The starting design is a 68-residue minibinder with no dependable predicted placement on its target, an HTH luxR-type domain-containing protein from Oceanicoccus.

Target: MTSIYEASAGLKVLPAAVIQQFQFTEAESVLCLGLVQGKSIDDVADENSQPREILRDQFHNLLVKTGTDNEAKLVTVVLSSAE

Starting design: SLEELARALARWNVQQGFTEDQVRDRVRAKVRRVFLDDNPGASKREVRELLDEARAIVDGFLAERRAQ

All structures and outcomes here come from a computer model, and none has been measured. Every mutation is in the binder, and each design is compared with the working design, the best so far, beginning with the starting sequence.

## Design 1: Glu4 and Ala8

E4K reverses a charge and A8S adds a hydroxyl, both in helix 1, where neither original residue has a known partner. Which bin fits: stronger binder, weaker binder, or no change?

Prediction: Weaker binder. Its position on the target remains uncertain, so contacts offer no explanation.

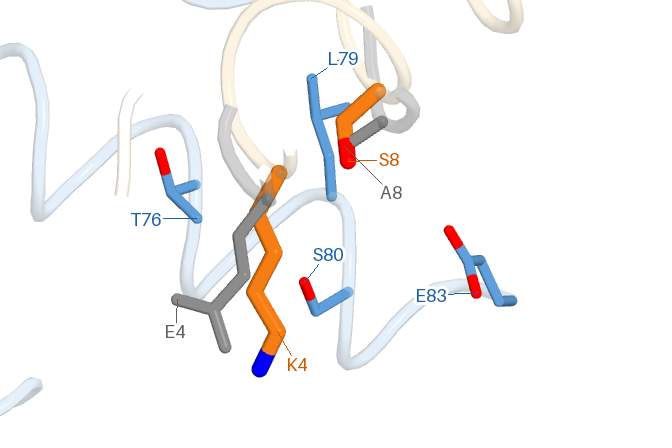
A8S and E4K with target Thr76, Leu79, Ser80 and Glu83; close-ups show old side chains in gray, new ones in orange and target residues in blue. Dashes in these pictures mark polar contacts in a single prediction; only those that persist from model to model count as bonds in the text.

## Design 2: Glu4 and Gln16

E4Q removes a negative charge and Q16R adds a positive one, at helix 1 sites without established contacts. Does binding survive intact?

Prediction: No, it weakens. The binder still does not settle, leaving the cause unclear.

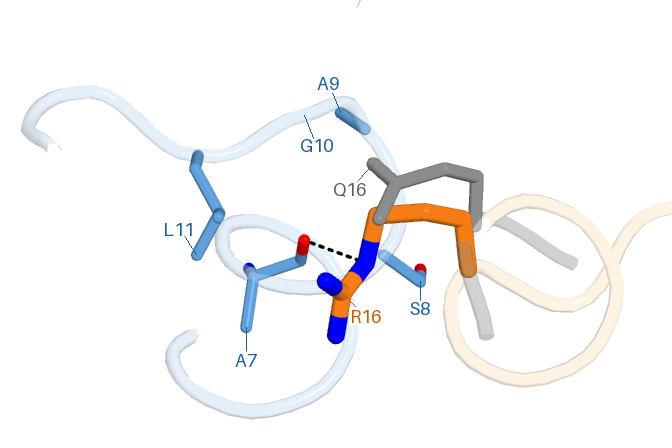
Q16R with target Ala7 through Leu11.

## Design 3: Leu9 and Val34

L9W in helix 1 and V34W in helix 2 enlarge two nonpolar residues whose partners are unknown. Does this design bind more tightly or more loosely than the working design?

Prediction: More loosely. Tryptophan needs ample room, but without a reliable placement we cannot tell whether crowding is responsible.

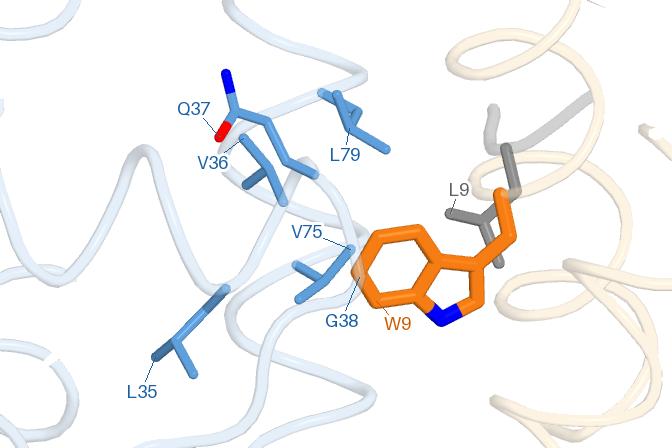
L9W with target Val36, Val75 and Leu79.

## Design 4: Arg26 and Asp38

R26L and D38F turn two charged helix 2 residues, neither with a defined contact, nonpolar. Can we order this design without worrying about losing binding?

Prediction: No, binding likely drops. The added hydrophobic surface finds no definite docking site.

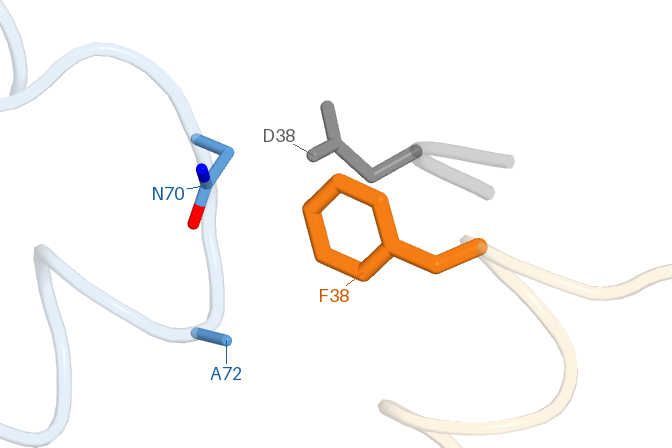
D38F with target Asn70 and Ala72.

## Design 5: Ala8 and Asp38

A8I adds bulk to helix 1, and D38E lengthens an acid in helix 2. Neither site has an assigned partner. If built, would this beat the working design?

Prediction: Probably not; it would fall short. The complex is again too uncertain to suggest why.

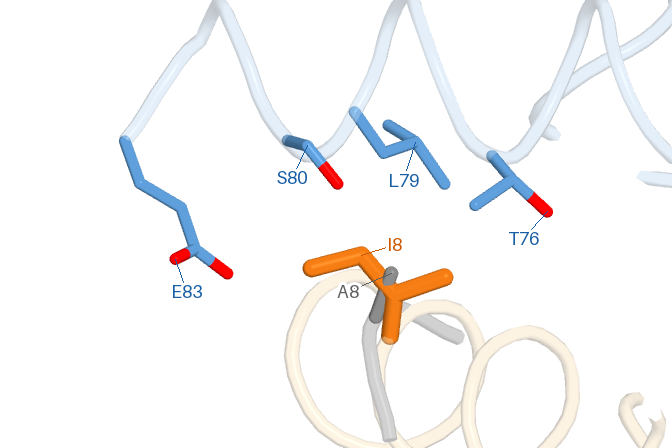
A8I with target Thr76, Leu79, Ser80 and Glu83.

## Design 6: Lys30 and Asp37

K30Y introduces an aromatic ring and D37E lengthens an acid, at helix 2 sites with no known contacts. Is the result a stronger binder, a weaker one, or unchanged?

Prediction: A much stronger binder, now with a well-defined placement. Tyr30 rests against target Gly38 and Val75 and hydrogen-bonds to target Glu71. Glu37 lies near that same acid, a potentially repulsive pairing. Tyrosine's combination of a packing ring and a polar tip is the likelier source of the gain, though neither mutation is tested alone. Both carry forward into the working design.

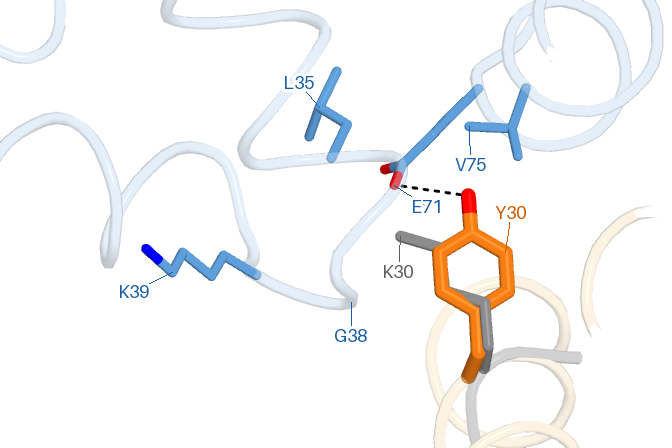
K30Y with target Gly38, Glu71 and Val75.

## Design 7: Glu4 and Arg33

This design combines E4R and R33G. Glu4 only grazes target Thr76. Arg33, in helix 2, forms a salt bridge with target Glu71, hydrogen-bonds to the backbone of target Lys39 and lies against target Ser40. Does binding come through intact?

Prediction: No, it weakens sharply, and the placement becomes uncertain. Glycine can replace none of arginine's side-chain interactions and tends to loosen helices, making R33G the stronger suspect.

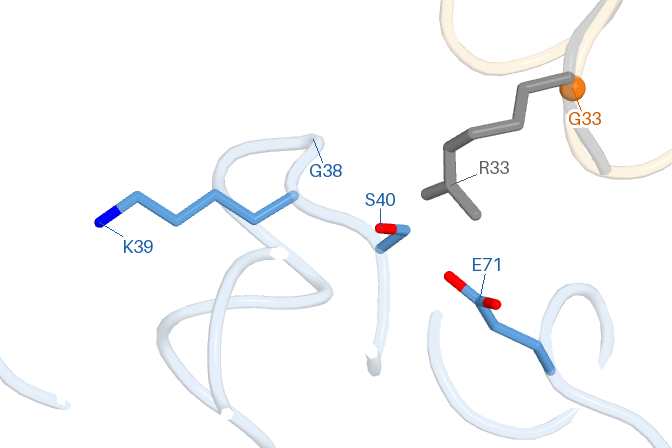
R33G, overlaid on the earlier design's pose, with target Gly38, Lys39, Ser40 and Glu71.

## Design 8: Leu5 and Trp12

L5K and W12H alter helix 1, where Leu5 contacts target Val75 and Thr76, and Trp12 covers target Val36 and Leu79. Is binding tighter or looser?

Prediction: Far looser, with no clear docking arrangement. Charged lysine and the smaller, more polar histidine probably both suit this largely hydrophobic patch poorly.

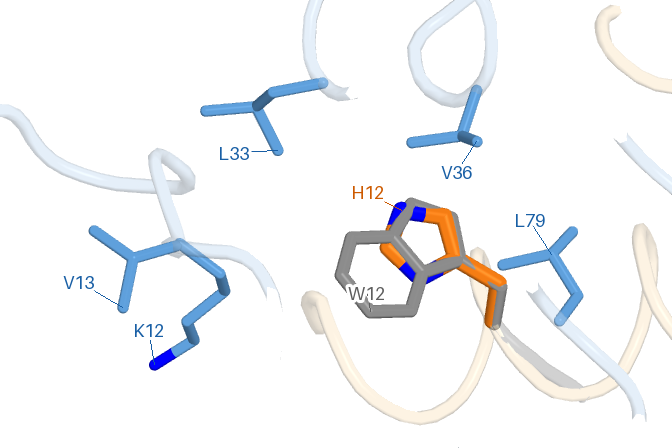
W12H, overlaid on the earlier design's pose, with target Val36 and Leu79.

## Design 9: Gln16 and Glu37

Q16Y replaces a glutamine lying against target Lys12, and E37R reverses the charge beside target Glu71. Can we order it and expect to keep binding?

Prediction: No, binding likely drops steeply, and the binder loses its defined position. The old contacts do not explain this, since arginine might be expected to attract the target's acid. Either the bulkier tyrosine or a second arginine near the binder's Arg33 could be at fault.

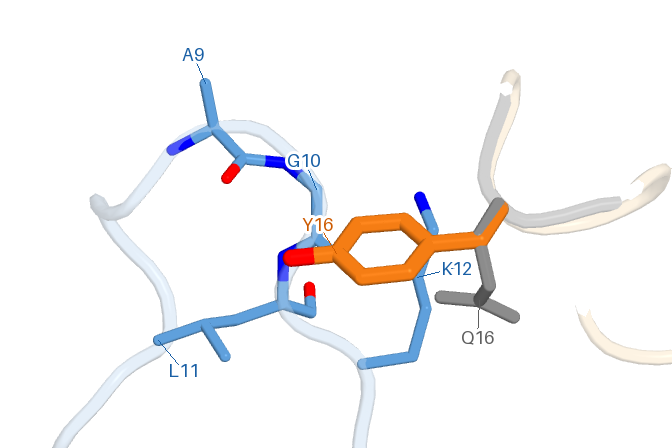
Q16Y, overlaid on the earlier design's pose, with target Ala9 through Lys12.

## Design 10: Arg33 and Val34

R33I and V34D change neighbors in helix 2. Arg33 engages target Lys39, Ser40 and Glu71, and Val34 also touches that glutamate. Would this design outperform the working design?

Prediction: Probably not; it would fall far short. No reliable interface remains. Isoleucine cannot form the salt bridge and aspartate brings another negative charge toward target Glu71, so both may contribute.

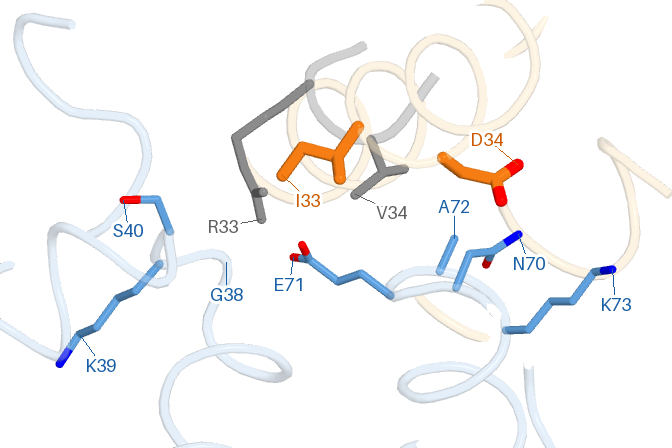
R33I and V34D with target Lys39, Ser40, Asn70 and Glu71.

## Design 11: Leu9 and Arg26

L9V shortens a side chain that meets target Leu79. R26E replaces one that hydrogen-bonds to the backbone of target Gln37. Stronger binder, weaker binder, or no change?

Prediction: A much weaker binder, without a settled position. Valine may not reach the target's leucine, and glutamate cannot donate the hydrogen bond, but their effects cannot be separated.

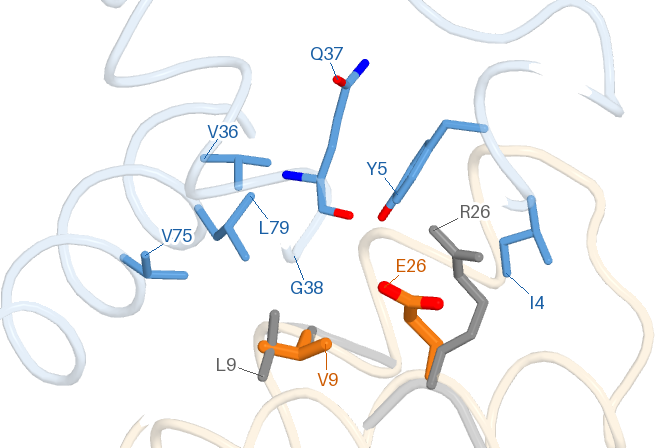
L9V and R26E with target Gln37, Val75 and Leu79.

## Design 12: Leu5 and Arg11

L5D and R11H fall in helix 1, where Leu5 rests on target Val75 and Thr76, and Arg11 on target Glu83. Does binding hold up?

Prediction: No, it weakens greatly, and the docking becomes unreliable. Burying aspartate against valine is probably costly, while histidine lacks arginine's reach and dependable positive charge.

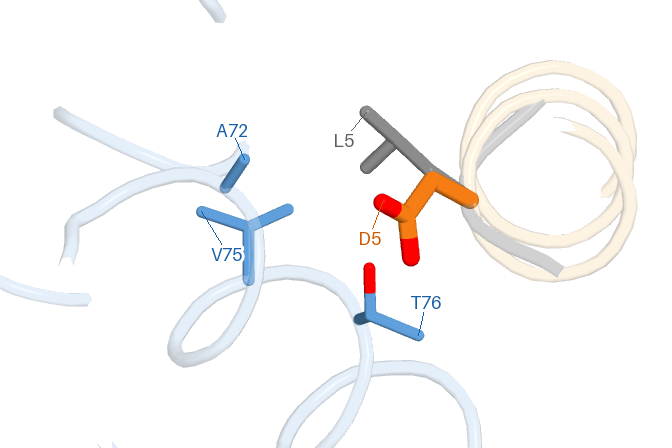
L5D, overlaid on the earlier design's pose, with target Ala72, Val75 and Thr76.

## Design 13: Glu4 and Leu9

E4R is now paired with L9I. Glu4 brushes target Thr76, and Leu9 sits against target Leu79. Does the pair tighten or loosen binding?

Prediction: It loosens binding, though the binder stays docked. Arg4 packs against target Thr76, but Ile9 only skims target Val75 and Leu79. Leu5 shifts from target Thr76 to Ala72, and Arg26 loses its hydrogen bond. Isoleucine's branching near the backbone may spoil the fit. This milder loss also suggests that R33G did much of the damage in design 7.

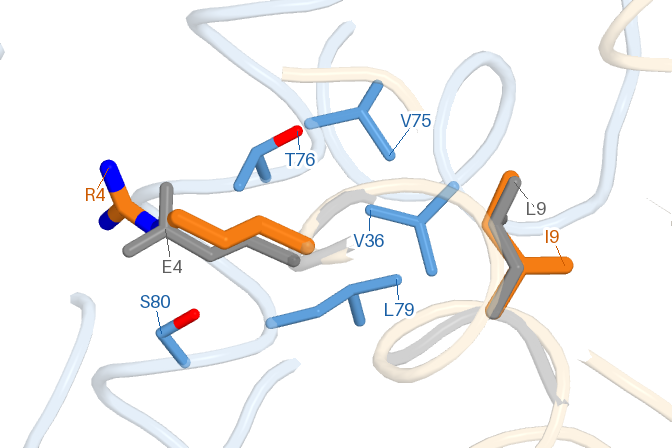
L9I and E4R with target Val75, Thr76 and Leu79.

## Design 14: Leu5 and Arg11

L5I reshapes the leucine touching target Val75 and Thr76, while R11Y puts a ring in place of the arginine touching target Glu83. Is this a safe order as far as binding goes?

Prediction: No, binding likely falls a long way, with no trustworthy placement. Isoleucine keeps the hydrophobicity, so the cause may be its shape, the lost positive charge, or both.

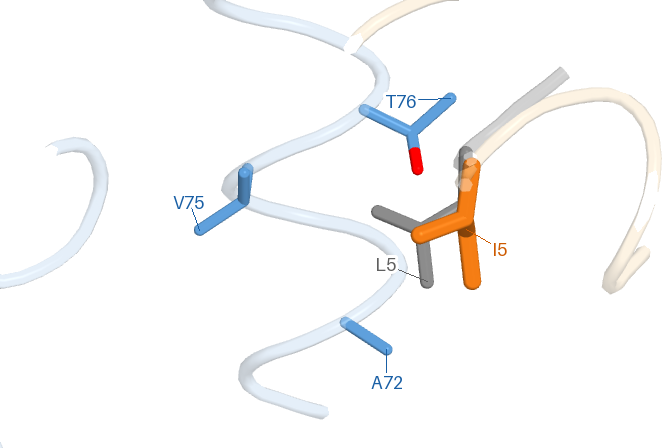
L5I with target Ala72, Val75 and Thr76.

## Design 15: Leu5 and Leu9

L5I and L9A change adjacent turns of helix 1, whose leucines together cover target Val75, Thr76 and Leu79. If made, would this bind better than the working design?

Prediction: Probably not; it would trail badly. The binder no longer seats clearly. Alanine likely leaves a gap, and another large loss involving L5I hints that leucine's shape matters there.

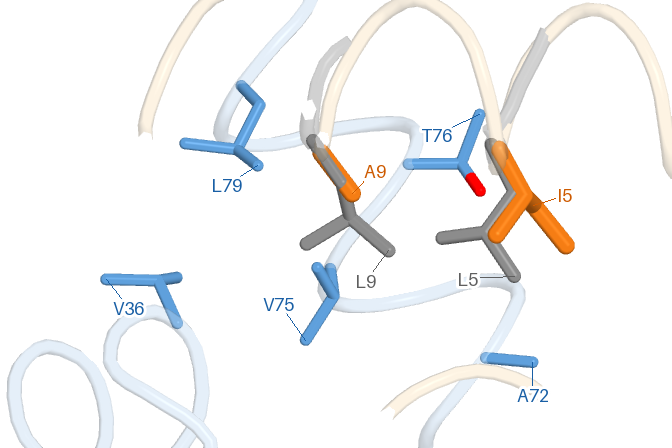
L5I and L9A, overlaid on the earlier design's pose, with target Val75, Thr76 and Leu79.

## Design 16: Ser1 and Asp38

S1D adds an acid at the N-terminus, which has no lasting target contact. D38N neutralizes one that just reaches target Asn70. Which bin: stronger, weaker, or unchanged?

Prediction: Stronger binder. The contacts do not account for it: neither new residue holds onto the target, Leu5 leaves target Thr76, and Val34 leaves target Glu71. Asp1 might stabilize the start of helix 1, or Asn38 might ease repulsion from the target's glutamate. Both mutations join the working design.

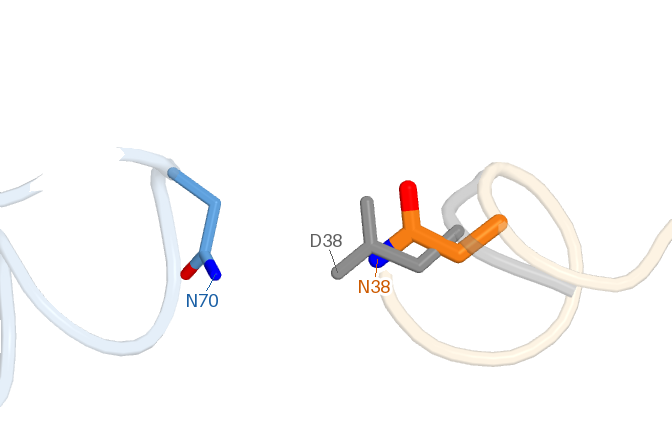
D38N with target Asn70.

## Design 17: Leu9 and Arg33

L9W enlarges the residue against target Leu79. R33D reverses the charge of the arginine that pairs with target Glu71, touches target Ser40 and now hydrogen-bonds to the backbones of target Gly38 and Lys39. Is binding preserved?

Prediction: No, it weakens severely, and the placement is lost. Aspartate would likely repel the glutamate and forfeit the hydrogen bonds, while tryptophan may crowd the hydrophobic patch.

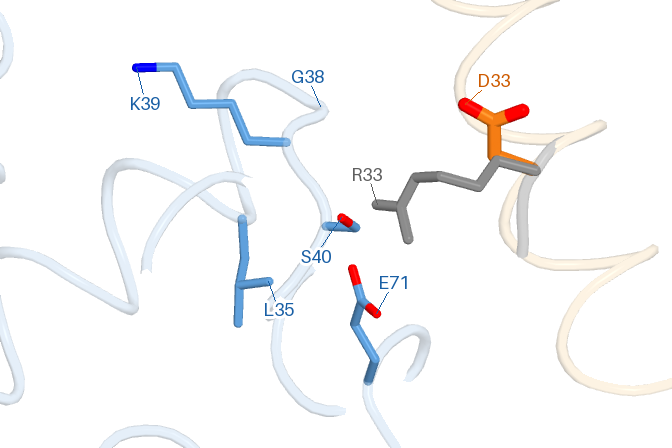
R33D, overlaid on the earlier design's pose, with target Gly38, Lys39, Ser40 and Glu71.

## Design 18: Glu4 and Arg26

E4M removes a charge and R26K keeps one. At this point Glu4 makes only glancing contact with target Thr76, as does Arg26 with target Gln37. Tighter or looser than the working design?

Prediction: Tighter. Met4 settles against target Thr76, while Lys26 has no persistent partner. Leu9 gains contact with target Val75, and Gln16 regains target Lys12. Flexible, nonpolar methionine may help seat helix 1, although R26K could share the credit. Both carry forward.

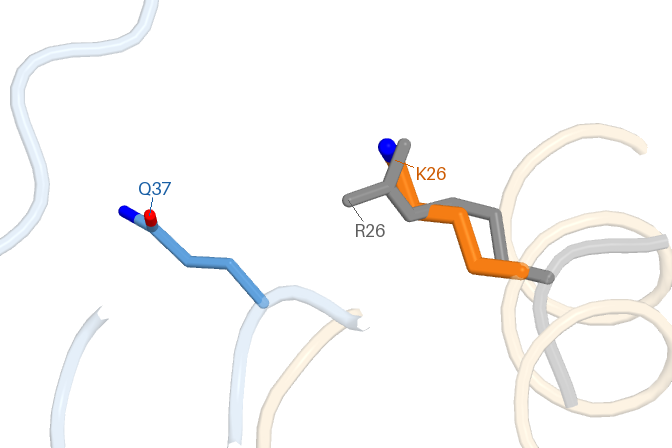
R26K with target Gln37.

## Design 19: Arg11 and Phe18

R11E replaces an arginine that lies along target Glu83 and hydrogen-bonds to the backbone of target Leu79. F18L changes a loop residue with no regular target contact. Can we order this without risking binding?

Prediction: No, binding likely drops substantially. Glu11 still touches target Glu83, now acid against acid, and the hydrogen bond is gone. Leu18 stays unengaged. Leu9 loses target Val75, Gln16 loses target Lys12, and Arg33 loses its bond to target Gly38. Charge repulsion is a plausible cause, though F18L might disturb the binder's fold.

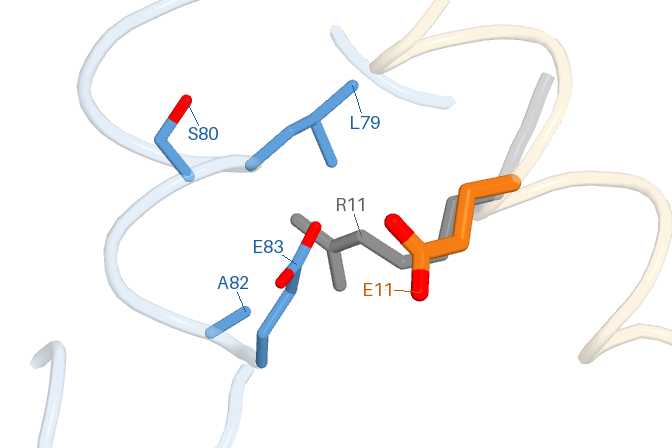
R11E with target Leu79, Ser80, Ala82 and Glu83.

## What the target wants

Design 18 is the overall best, carrying S1D, E4M, R26K, K30Y, D37E and D38N. It has a confidently modelled interface and is predicted to bind far better than the start.

Final design: DLEMLARALARWNVQQGFTEDQVRDKVRAYVRRVFLENNPGASKREVRELLDEARAIVDGFLAERRAQ

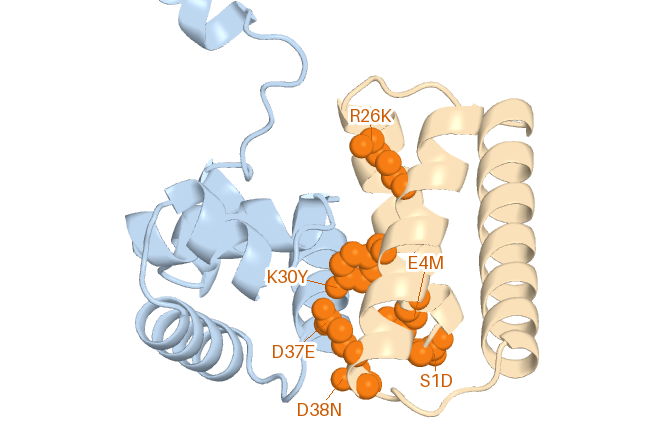
The whole final complex, with the target in pale blue, the binder in pale orange and side chains that differ from the start as orange spheres.

The predictions favor a nonpolar face on binder helix 1, with Met4, Leu5, Ala8, Leu9 and Trp12 covering target Pro15, Val36, Val75, Thr76 and Leu79. Shape appears to matter: every design replacing Leu5 or Leu9 fares worse, even with isoleucine. At the edge of this face, they favor a long, positive Arg11 reaching target Glu83 and the backbone of target Leu79, while Gln16 meets target Lys12.

On helix 2, they favor two partners for target Glu71. Tyr30 supplies a hydrogen bond while its ring packs against target Gly38 and Val75. Arg33 supplies a salt bridge and also bonds to the backbone of the target's Gly38–Lys39 loop. The binder's Glu37 remains near target Glu71 despite their shared charge, and the one design reversing it fares much worse.

Because mutations always come in pairs, these individual preferences are inferences. The predictions argue against putting charges at binder position 5, shrinking or enlarging Leu9, and giving up Arg11 or Arg33, particularly for an acid that would face one of the target's glutamates.